# Edits to an antibody Fv against a Thalassospira UPF0102 protein

The target is the UPF0102 protein SAMN05428964_102431 from Thalassospira.

Target sequence: MKSGRTARNAGIYERRKAERTGRRAEWVCTLWLRLCGYRILATRFRCPVGEIDIIAQKGNLIAAVEVKNRRNIYDALNALRPKQQQRIARALSTFATRIGHHGDLRFDIIAISNGWRLKHLKNAWML

Starting Fv, numbered sequentially along each chain: VH: QVQLVQSGAEVKKPGASVKVSCKASGYTFQDHEMHWVRQAPGQGLEWMGYINPKNGKAKYNEKFKGKATMTSDTSASTAYMELSSLRSDDTAVYYCARDKGFGRGFDYWGQGTTVTVSS VL: DIVMTQSPSTLSASVGDRVTITCKASQSVYGVLAWYQQKPGKAPKLLISDASTLQSGVPSRFSGSGSGTEFTLTISSLQPDDFATYFCQQLFLLPLTFGQGTKLEIK

Predicted starting complex, target first:
């Protein structure tokens, strides 16, 4: 933090810090997925029907992974509303169609805290 | 070594209140949510709520909103639960339990505090 | 609220028996389920995390399996020390809920 900042500069600093924290958490999750044998196909994928934090592939499986900065599953799931689940499902179907994927699709959550402690909950919801 | 030590048994009359303490040792207190679980005589376990000692925020089972108040004192590594307007059906053993994290269960429990409410 | 229903409510078995206790959830809790053992007058003890992961210090005769809505706790060869009440718990959604318990009695 730079000393002597104005109130506006403090707000910019806090917003940039939050953005860096979120990007670090997503980066840690991509590293974890690679260590688990996944290939990262996309990050922060957006389309008109929805958005996905991470799209990862392992063999014939493509997973949409939602990253939540929570240290408990019950907190992470409370932060993921049913409408967001539907949007992620629509976005993954769109992505799979675009790349011609005919294999399995899965929806996962990674709960992450302190930038490195995480839990990967596979198959967290169904189409 | 993780240890949770609860305050001693309490006997109360209907309408009174009681505050149960749970002193934690052997770990960084603010790194784990603290849950409260009750067990009425001869009955099963019932989740009451938790306190997050990092931010001081509690979440309650709807059944216990207005009955239970959960707080913590990080400098004393102690969690508290206060029960108000006691009735005879509040007679139970009350446990504090540490959240292991990430949905993995409660790995350490206090010894339990028996609260008896009788006229 | 997610209702956790255990069966049987009471189970009698002999030392050396294989014992299975079932826990059913009213909706999917995926693999976010724990098992506990409680002896009379004592606090519960965590046995199993994540439906199947054995807690450190728990004997290997204990195992857990299942996902979604149906889960099992198995004791492969019952010992005298296993007399207790067993509870499942979902930690998937608030309010967190326990099963009603299964009392295991040794013949």
């Amino acid at each position: 933090m730079k000393s002597g900042r104005t109130a506006r500069n403090a707000g910019i600093y806090e917003r940039r810090k939050a953005e860096r924290t979120g990007r670090r958490a997503e980066w840690v999750c991509t590293l974890w997925l690679r260590l688990c044998g996944y290939r990262i196909l996309a990050t922060r994928f957006r389309c008109p029907v929805g958005e996905i934090d991470i799209i990862a592939q392992k063999g014939n499986l493509i997973a949409a992974v939602e990253v939540k900065n929570r240290r408990n599953i019950y907190d992470a799931l409370n932060a993921l509303r049913p409408k967001q689940q539907q949007r992620i499902a629509r976005a993954l179907s769109t992505f799979a169609t675009r790349i011609g994927h005919h294999g399995d699709l899965r929806f996962d959550i990674i709960a992450i805290s302190n930038g490195w402690r995480l839990k990967h909950l596979k198959n967290a919801w169904m189409l | 070594q993780v240890q949770l030590v609860q305050s001693g048994a309490e006997v109360k009359k209907p309408g009174a209140s009681v505050k149960v303490s749970c002193k934690a040792s052997g770990y960084t207190f603010q790194d784990h949510e603290m849950h409260w679980v009750r067990q009425a005589p001869g009955q099963g376990l019932e989740w009451m709520g938790y306190i997050n000692p990092k931010n001081g925020k509690a979440k309650y089972n709807e059944k216990f909103k207005g009955k239970a108040t959960m707080t913590s004192d990080t400098s004393a590594s102690t969690a508290y639960m206060e029960l108000s307007s006691l009735r005879s059906d509040d007679t139970a053993v009350y446990y504090c339990a540490r959240d292991k994290g990430f949905g993995r269960g409660f790995d350490y429990w206090g010894q339990g505090t028996t609260v008896t409410v009788s006229s | 609220d997610i209702v956790m229903t255990q069966s049987p409510s009471t189970l009698s078995a002999s030392v050396g028996d294989r014992v299975t206790i079932t826990c059913k959830a009213s909706q999917s809790v995926y693999g976010v389920l724990a098992w506990y053992q409680q002896k009379p007058g004592k606090a519960p003890k965590l046995l199993i995390s994540d439906a199947s992961t054995l807690q450190s210090g728990v004997p290997s005769r204990f195992s857990g399996s299942g996902s979604g809505t149906e889960f099992t706790l198995t004791i492969s060869s019952l010992q005298p020390d296993d007399f207790a009440t067993y509870f499942c718990q979902q930690l998937f959604l608030l309010p967190l809920t326990f099963g009603q318990g299964t009392k295991l009695e040794i013949k």

All complexes described here are computational models, and the binding outcomes drawn from them are predictions rather than measurements.

## Contacts around target Arg71 to Leu77

The first variant, light-chain L96V, is predicted to be harmless relative to the starting design, which serves as the initial reference. Leu96 in CDR-L3 rests against target Tyr74, whereas the shorter valine keeps no stable contact with the target. This particular contact therefore seems to contribute little, and the reference retains leucine.

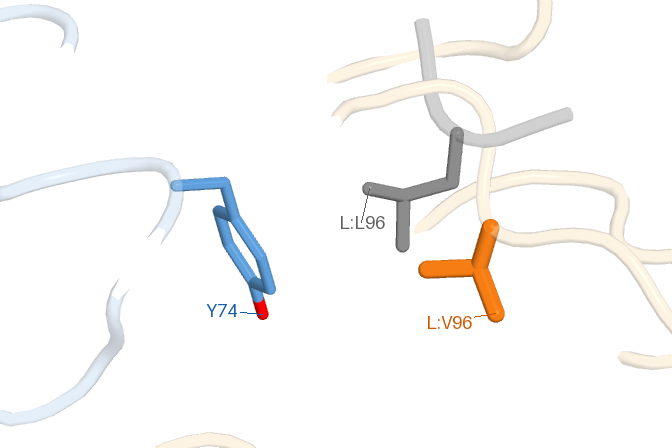
Light-chain L96V beside target Tyr74, with the old side chain in gray, the new one in orange and the target in blue. The close-ups each come from a single predicted structure, whose polar contacts are dashed; the text counts only contacts that most of the models share.

Heavy-chain E33D, in CDR-H1, is predicted to be helpful. Aspartate gives up the glutamate's packing against target Arg71 but preserves the salt bridge to it and the hydrogen bond to target Asn72, and it still lies near the like charge of target Asp75. Elsewhere, heavy-chain Asp99 gains a hydrogen bond to Asn72, while heavy-chain Phe102 and light-chain Phe92 reach target Ile112 and Ile73, respectively. The shorter acid may let neighboring loops settle closer without sacrificing the charge pair. This variant becomes the reference.

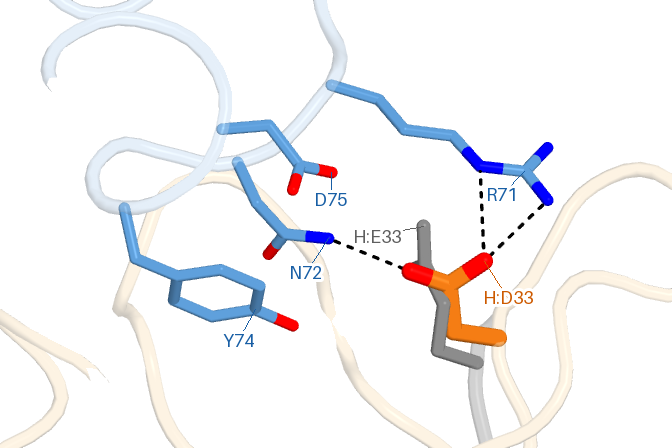
Heavy-chain E33D with target Arg71, Asn72, Tyr74 and Asp75.

In the same loop, heavy-chain Q30Y is predicted to be neutral. Glutamine and tyrosine both hydrogen-bond to target Arg71 through the backbone, which probably explains why the side chain matters so little. The edit is not carried forward.

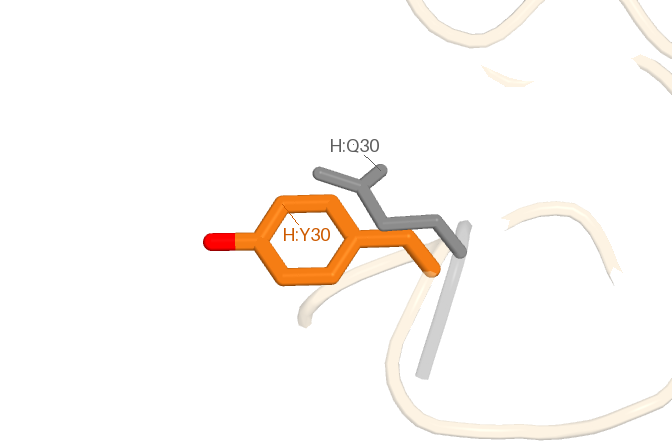
Heavy-chain Q30Y, with no target residue near enough to be drawn.

Adding a hydroxyl in CDR-L3 through light-chain F92Y is predicted to be harmless. Phenylalanine lies against target Ile73, Leu77 and Leu121. Tyrosine holds on to both leucines, loses Ile73 and forms a hydrogen bond to the backbone of target Ala124. The polar gain may offset the nonpolar loss, and Phe92 stays in the reference.

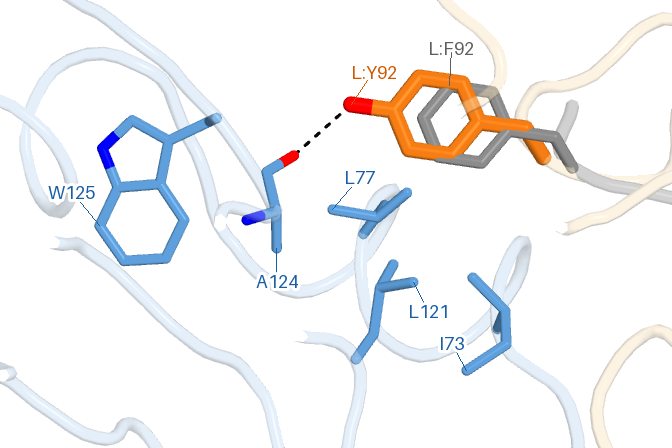
Light-chain F92Y among target Ile73, Leu77, Leu121, Ala124 and Trp125.

## CDR-H3 and its neighboring loops

The next variant combines heavy-chain F102V with light-chain Y30N, and the pair is predicted to be helpful. In CDR-H3, Phe102 spreads across target Arg71, Ala111, Ile112, Arg117, Leu118 and Lys119. Valine packs against only Arg117 and Lys119, keeping the backbone-to-backbone hydrogen bond with Arg71 but dropping a backbone bond to target Asn72. In CDR-L1, Asn30 retains the tyrosine's contact with target Leu121, loses that with Asn123, and bonds to the target backbone at Lys122 instead of Asn123. Heavy-chain Asp33 also gains packing against Arg71, while heavy-chain Asp31 loses its backbone bond to that residue.

Smaller side chains may fit this surface with less strain, although the benefit cannot be assigned to either edit alone. Both enter the reference.

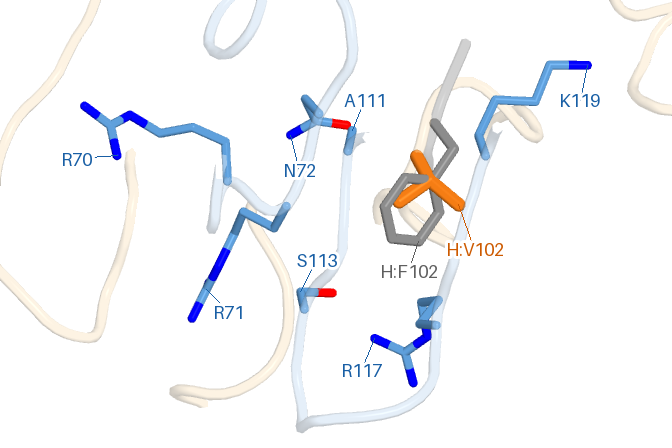
Heavy-chain F102V with target Arg70, Arg71, Asn72, Ala111, Ser113, Arg117 and Lys119.

A charge reversal in CDR-H3, heavy-chain K100D, is predicted to be harmful. The lysine only grazes target Arg117, whereas aspartate forms a salt bridge with it, and heavy-chain Val102 adds a contact with target Leu118. These apparent gains do not explain the outcome. The reference keeps Lys100.

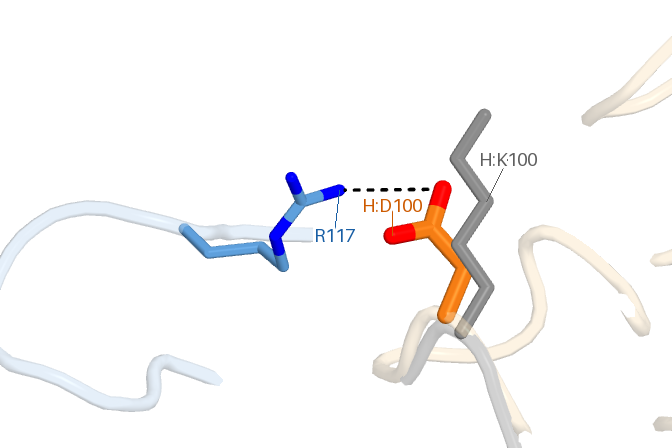
Heavy-chain K100D beside target Arg117.

Together, heavy-chain G103F and light-chain L96N are predicted to be very harmful. Gly103 scarcely meets target Ile73, while the phenylalanine leans on target Lys119. Asn96 still touches target Tyr74, and heavy-chain His35 and light-chain Leu91 join it there. However, heavy-chain Arg104 loses its hydrogen bond to the backbone of target Leu118, and packing disappears between heavy-chain Asp33 and target Arg71 and between light-chain Phe92 and Ile73. A bulky ring may distort CDR-H3, or a polar amide may be poorly suited to the space beside Tyr74. The variant cannot separate these possibilities, and neither edit is kept.

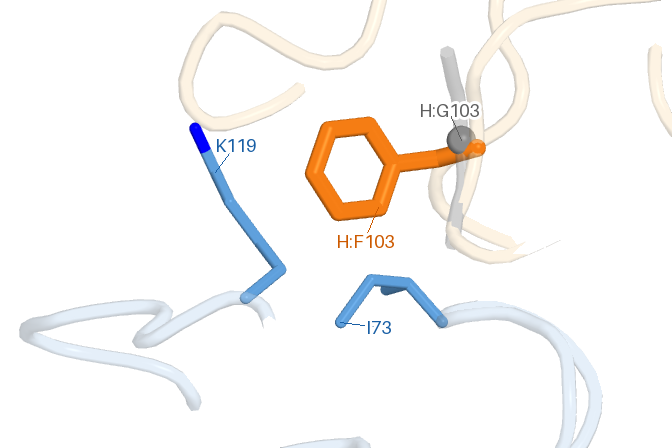
Heavy-chain G103F with target Ile73 and Lys119.

Removing a side chain with heavy-chain K100G is predicted to be harmful. In place of the lysine's marginal contact, glycine makes a backbone hydrogen bond to target Arg117, and heavy-chain His35 and Val102 gain packing against target Tyr74 and Leu118, respectively. Again the contacts offer no explanation. Since both aspartate and glycine fare worse, lysine may support the loop's conformation or charge balance, and it remains in place.

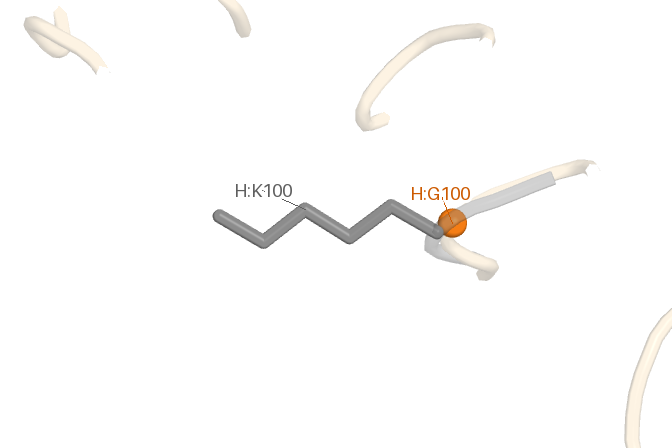
Heavy-chain K100G, with no target residue close enough to appear.

## Polar contacts with target Arg71, Tyr74, Asp75 and Lys119

The variant carrying heavy-chain D33Q and R104S is predicted to be strongly harmful. Gln33 hydrogen-bonds to target Asn72, Tyr74 and Asp75 but lacks the aspartate's salt bridge and packing with target Arg71. Ser104 makes no lasting contact, so the arginine's bond to the backbone of target Leu118 is gone. The salt bridge from heavy-chain Lys59 to Asp75 also breaks, and heavy-chain Lys54 now sits near the like charge of Arg71. New backbone bonds from heavy-chain Asp31 to Arg71 and Val102 to Asn72 apparently fail to compensate. The lost charge pairs are a plausible cause, but either edit could be responsible, and the reference is unchanged.

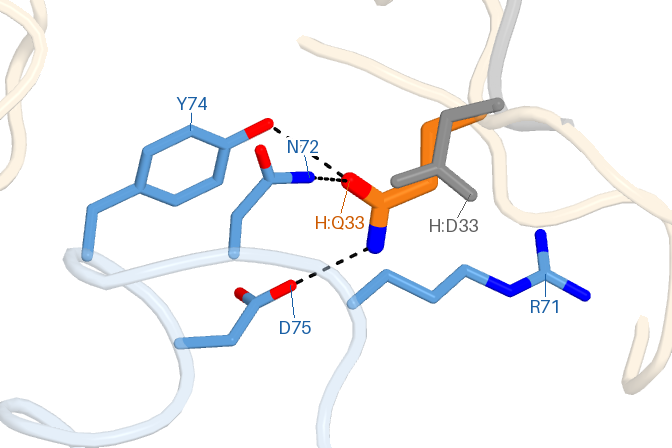
Heavy-chain D33Q with target Arg71, Asn72, Tyr74 and Asp75.

Pairing heavy-chain Y50H with heavy-chain G103V is predicted to be very harmful. In CDR-H2, histidine reproduces the tyrosine's packing against target Tyr74 and its hydrogen bond to target Asp75. Val103 presses on target Asn72 and Ile73, where glycine only brushed the latter, and heavy-chain Lys59 comes near the like charge of target Arg70. As in the G103F variant, Tyr74 gains neighbors while the same contacts from heavy-chain Asp33, heavy-chain Arg104 and light-chain Phe92 are lost. This shared pattern suggests that a side chain at position 103 displaces CDR-H3, though no variant tests it alone. Both edits are set aside.

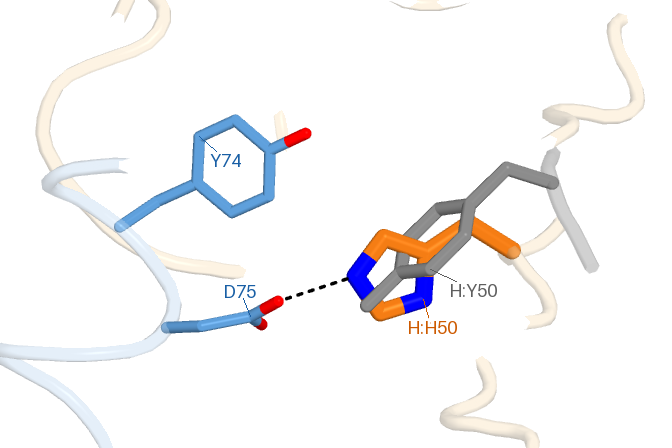
Heavy-chain Y50H beside target Tyr74 and Asp75.

In CDR-L2, the single edit light-chain D50T is predicted to be severely harmful. Aspartate forms a salt bridge with target Lys119, which the uncharged threonine hardly reaches. Heavy-chain Arg104 also loses its bond to target Leu118, and heavy-chain Asp33 its packing against target Arg71, although heavy-chain Asp31 and His35 gain contacts. The salt bridge probably helps position the Fv along this target strand, and Asp50 is retained.

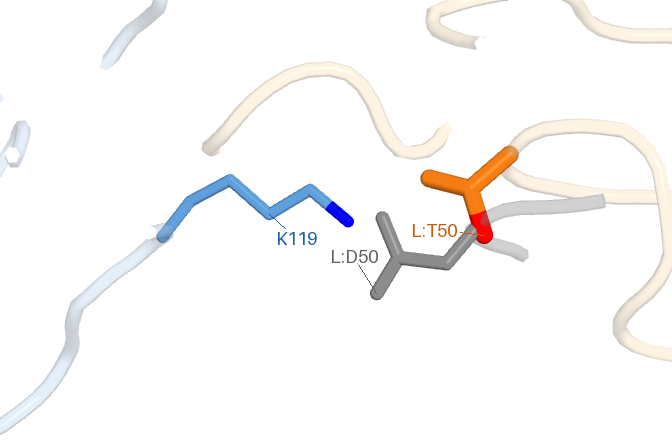
Light-chain D50T beside target Lys119.

Heavy-chain Y50E is predicted to be helpful. Glutamate maintains the packing against target Tyr74 and hydrogen-bonds to that residue instead of target Asp75, whose like charge is now close by. Heavy-chain His32 and the backbone of heavy-chain Asp31 gain hydrogen bonds to target Arg117, while those from heavy-chain Asp33 to target Asn72 and heavy-chain Asp99 to Tyr74 are lost. A carboxylate is a good acceptor for a tyrosine hydroxyl, and this bond, together with the new hold on Arg117, may outweigh the repulsion. The variant becomes the reference.

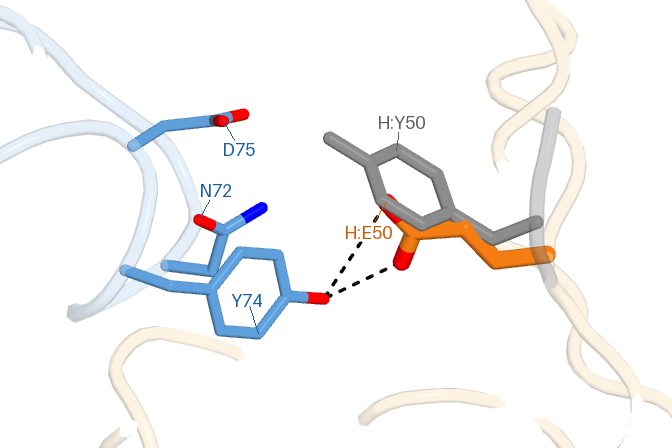
Heavy-chain Y50E with target Asn72, Tyr74 and Asp75.

## CDR-H1 and target Arg117

Heavy-chain D31M is predicted to be harmless. The backbone hydrogen bond to target Arg117 survives, as might be expected of a side-chain replacement. Methionine adds packing against target Asn114, while light-chain Phe92 loses touch with target Leu121. With no clear net gain, the reference keeps aspartate.

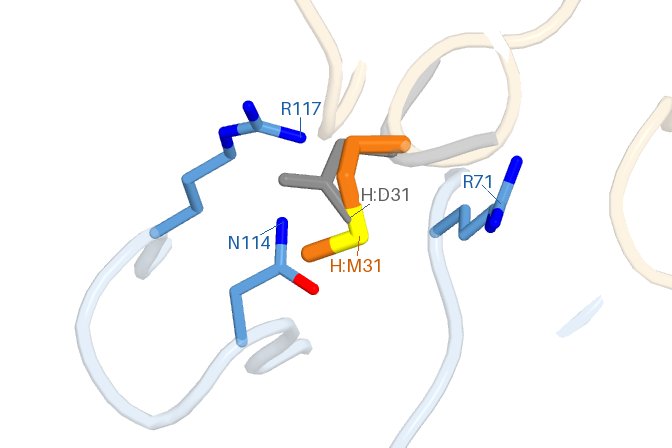
Heavy-chain D31M with target Arg71, Asn114 and Arg117.

Trimming the adjacent residue with heavy-chain H32A is predicted to be neutral. Histidine hydrogen-bonds to target Arg117, whereas alanine merely skims target Arg71, and the backbone bond from heavy-chain Asp31 to Arg117 goes as well. These bonds thus appear dispensable, making them a less likely source of the benefit of Y50E. The edit is not adopted.

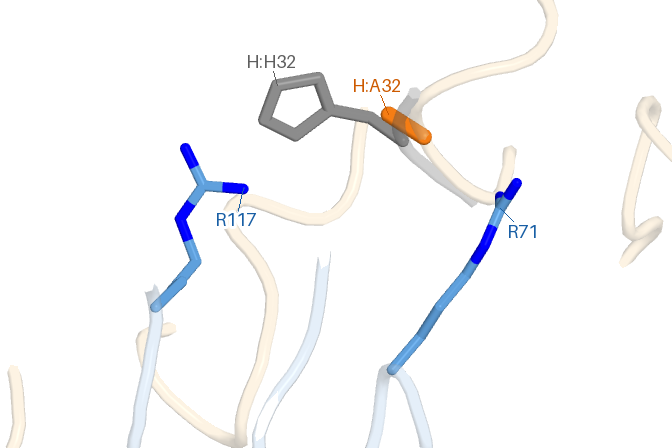
Heavy-chain H32A with target Arg71 and Arg117.

## The interface as a whole

The best design carries heavy-chain E33D, Y50E and F102V with light-chain Y30N. It is predicted to be far better than the starting design, and its interface is modeled with confidence.

Final sequence: VH: QVQLVQSGAEVKKPGASVKVSCKASGYTFQDHDMHWVRQAPGQGLEWMGEINPKNGKAKYNEKFKGKATMTSDTSASTAYMELSSLRSDDTAVYYCARDKGVGRGFDYWGQGTTVTVSS VL: DIVMTQSPSTLSASVGDRVTITCKASQSVNGVLAWYQQKPGKAPKLLISDASTLQSGVPSRFSGSGSGTEFTLTISSLQPDDFATYFCQQLFLLPLTFGQGTKLEIK

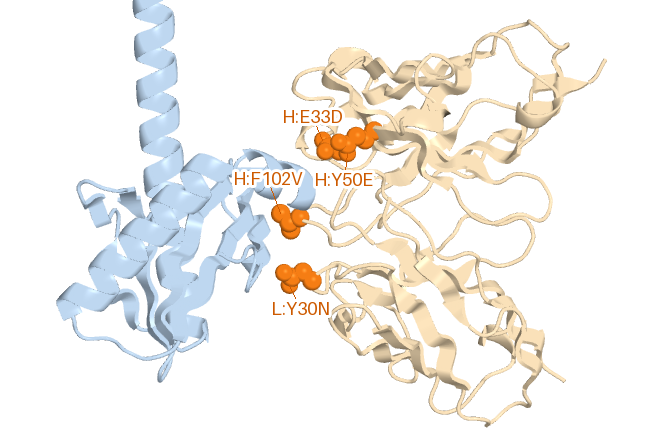
The final complex, with the target in pale blue, the binder in pale orange and the side chains that differ from the start as orange spheres.

The predictions favor acids opposite two of the target's basic residues: a short aspartate at heavy-chain 33 for Arg71, and an aspartate at light-chain 50 for Lys119. Target Tyr74 is best served by glutamate at heavy-chain 50, alongside light-chain Leu94 and Leu96, while heavy-chain Lys59 pairs with target Asp75. An aromatic ring at light-chain 92 covers the target's nonpolar patch around Leu77 and Leu121. Compact residues at heavy-chain 102 and light-chain 30 are favored as a pair, and heavy-chain 30 to 32 tolerate the edits tried.

The predictions argue against removing the acid at light-chain 50 or replacing heavy-chain Lys100, despite its slight contact. On the less direct evidence of paired edits, they also disfavor adding bulk at heavy-chain Gly103 and neutralizing heavy-chain Asp33 and Arg104 together.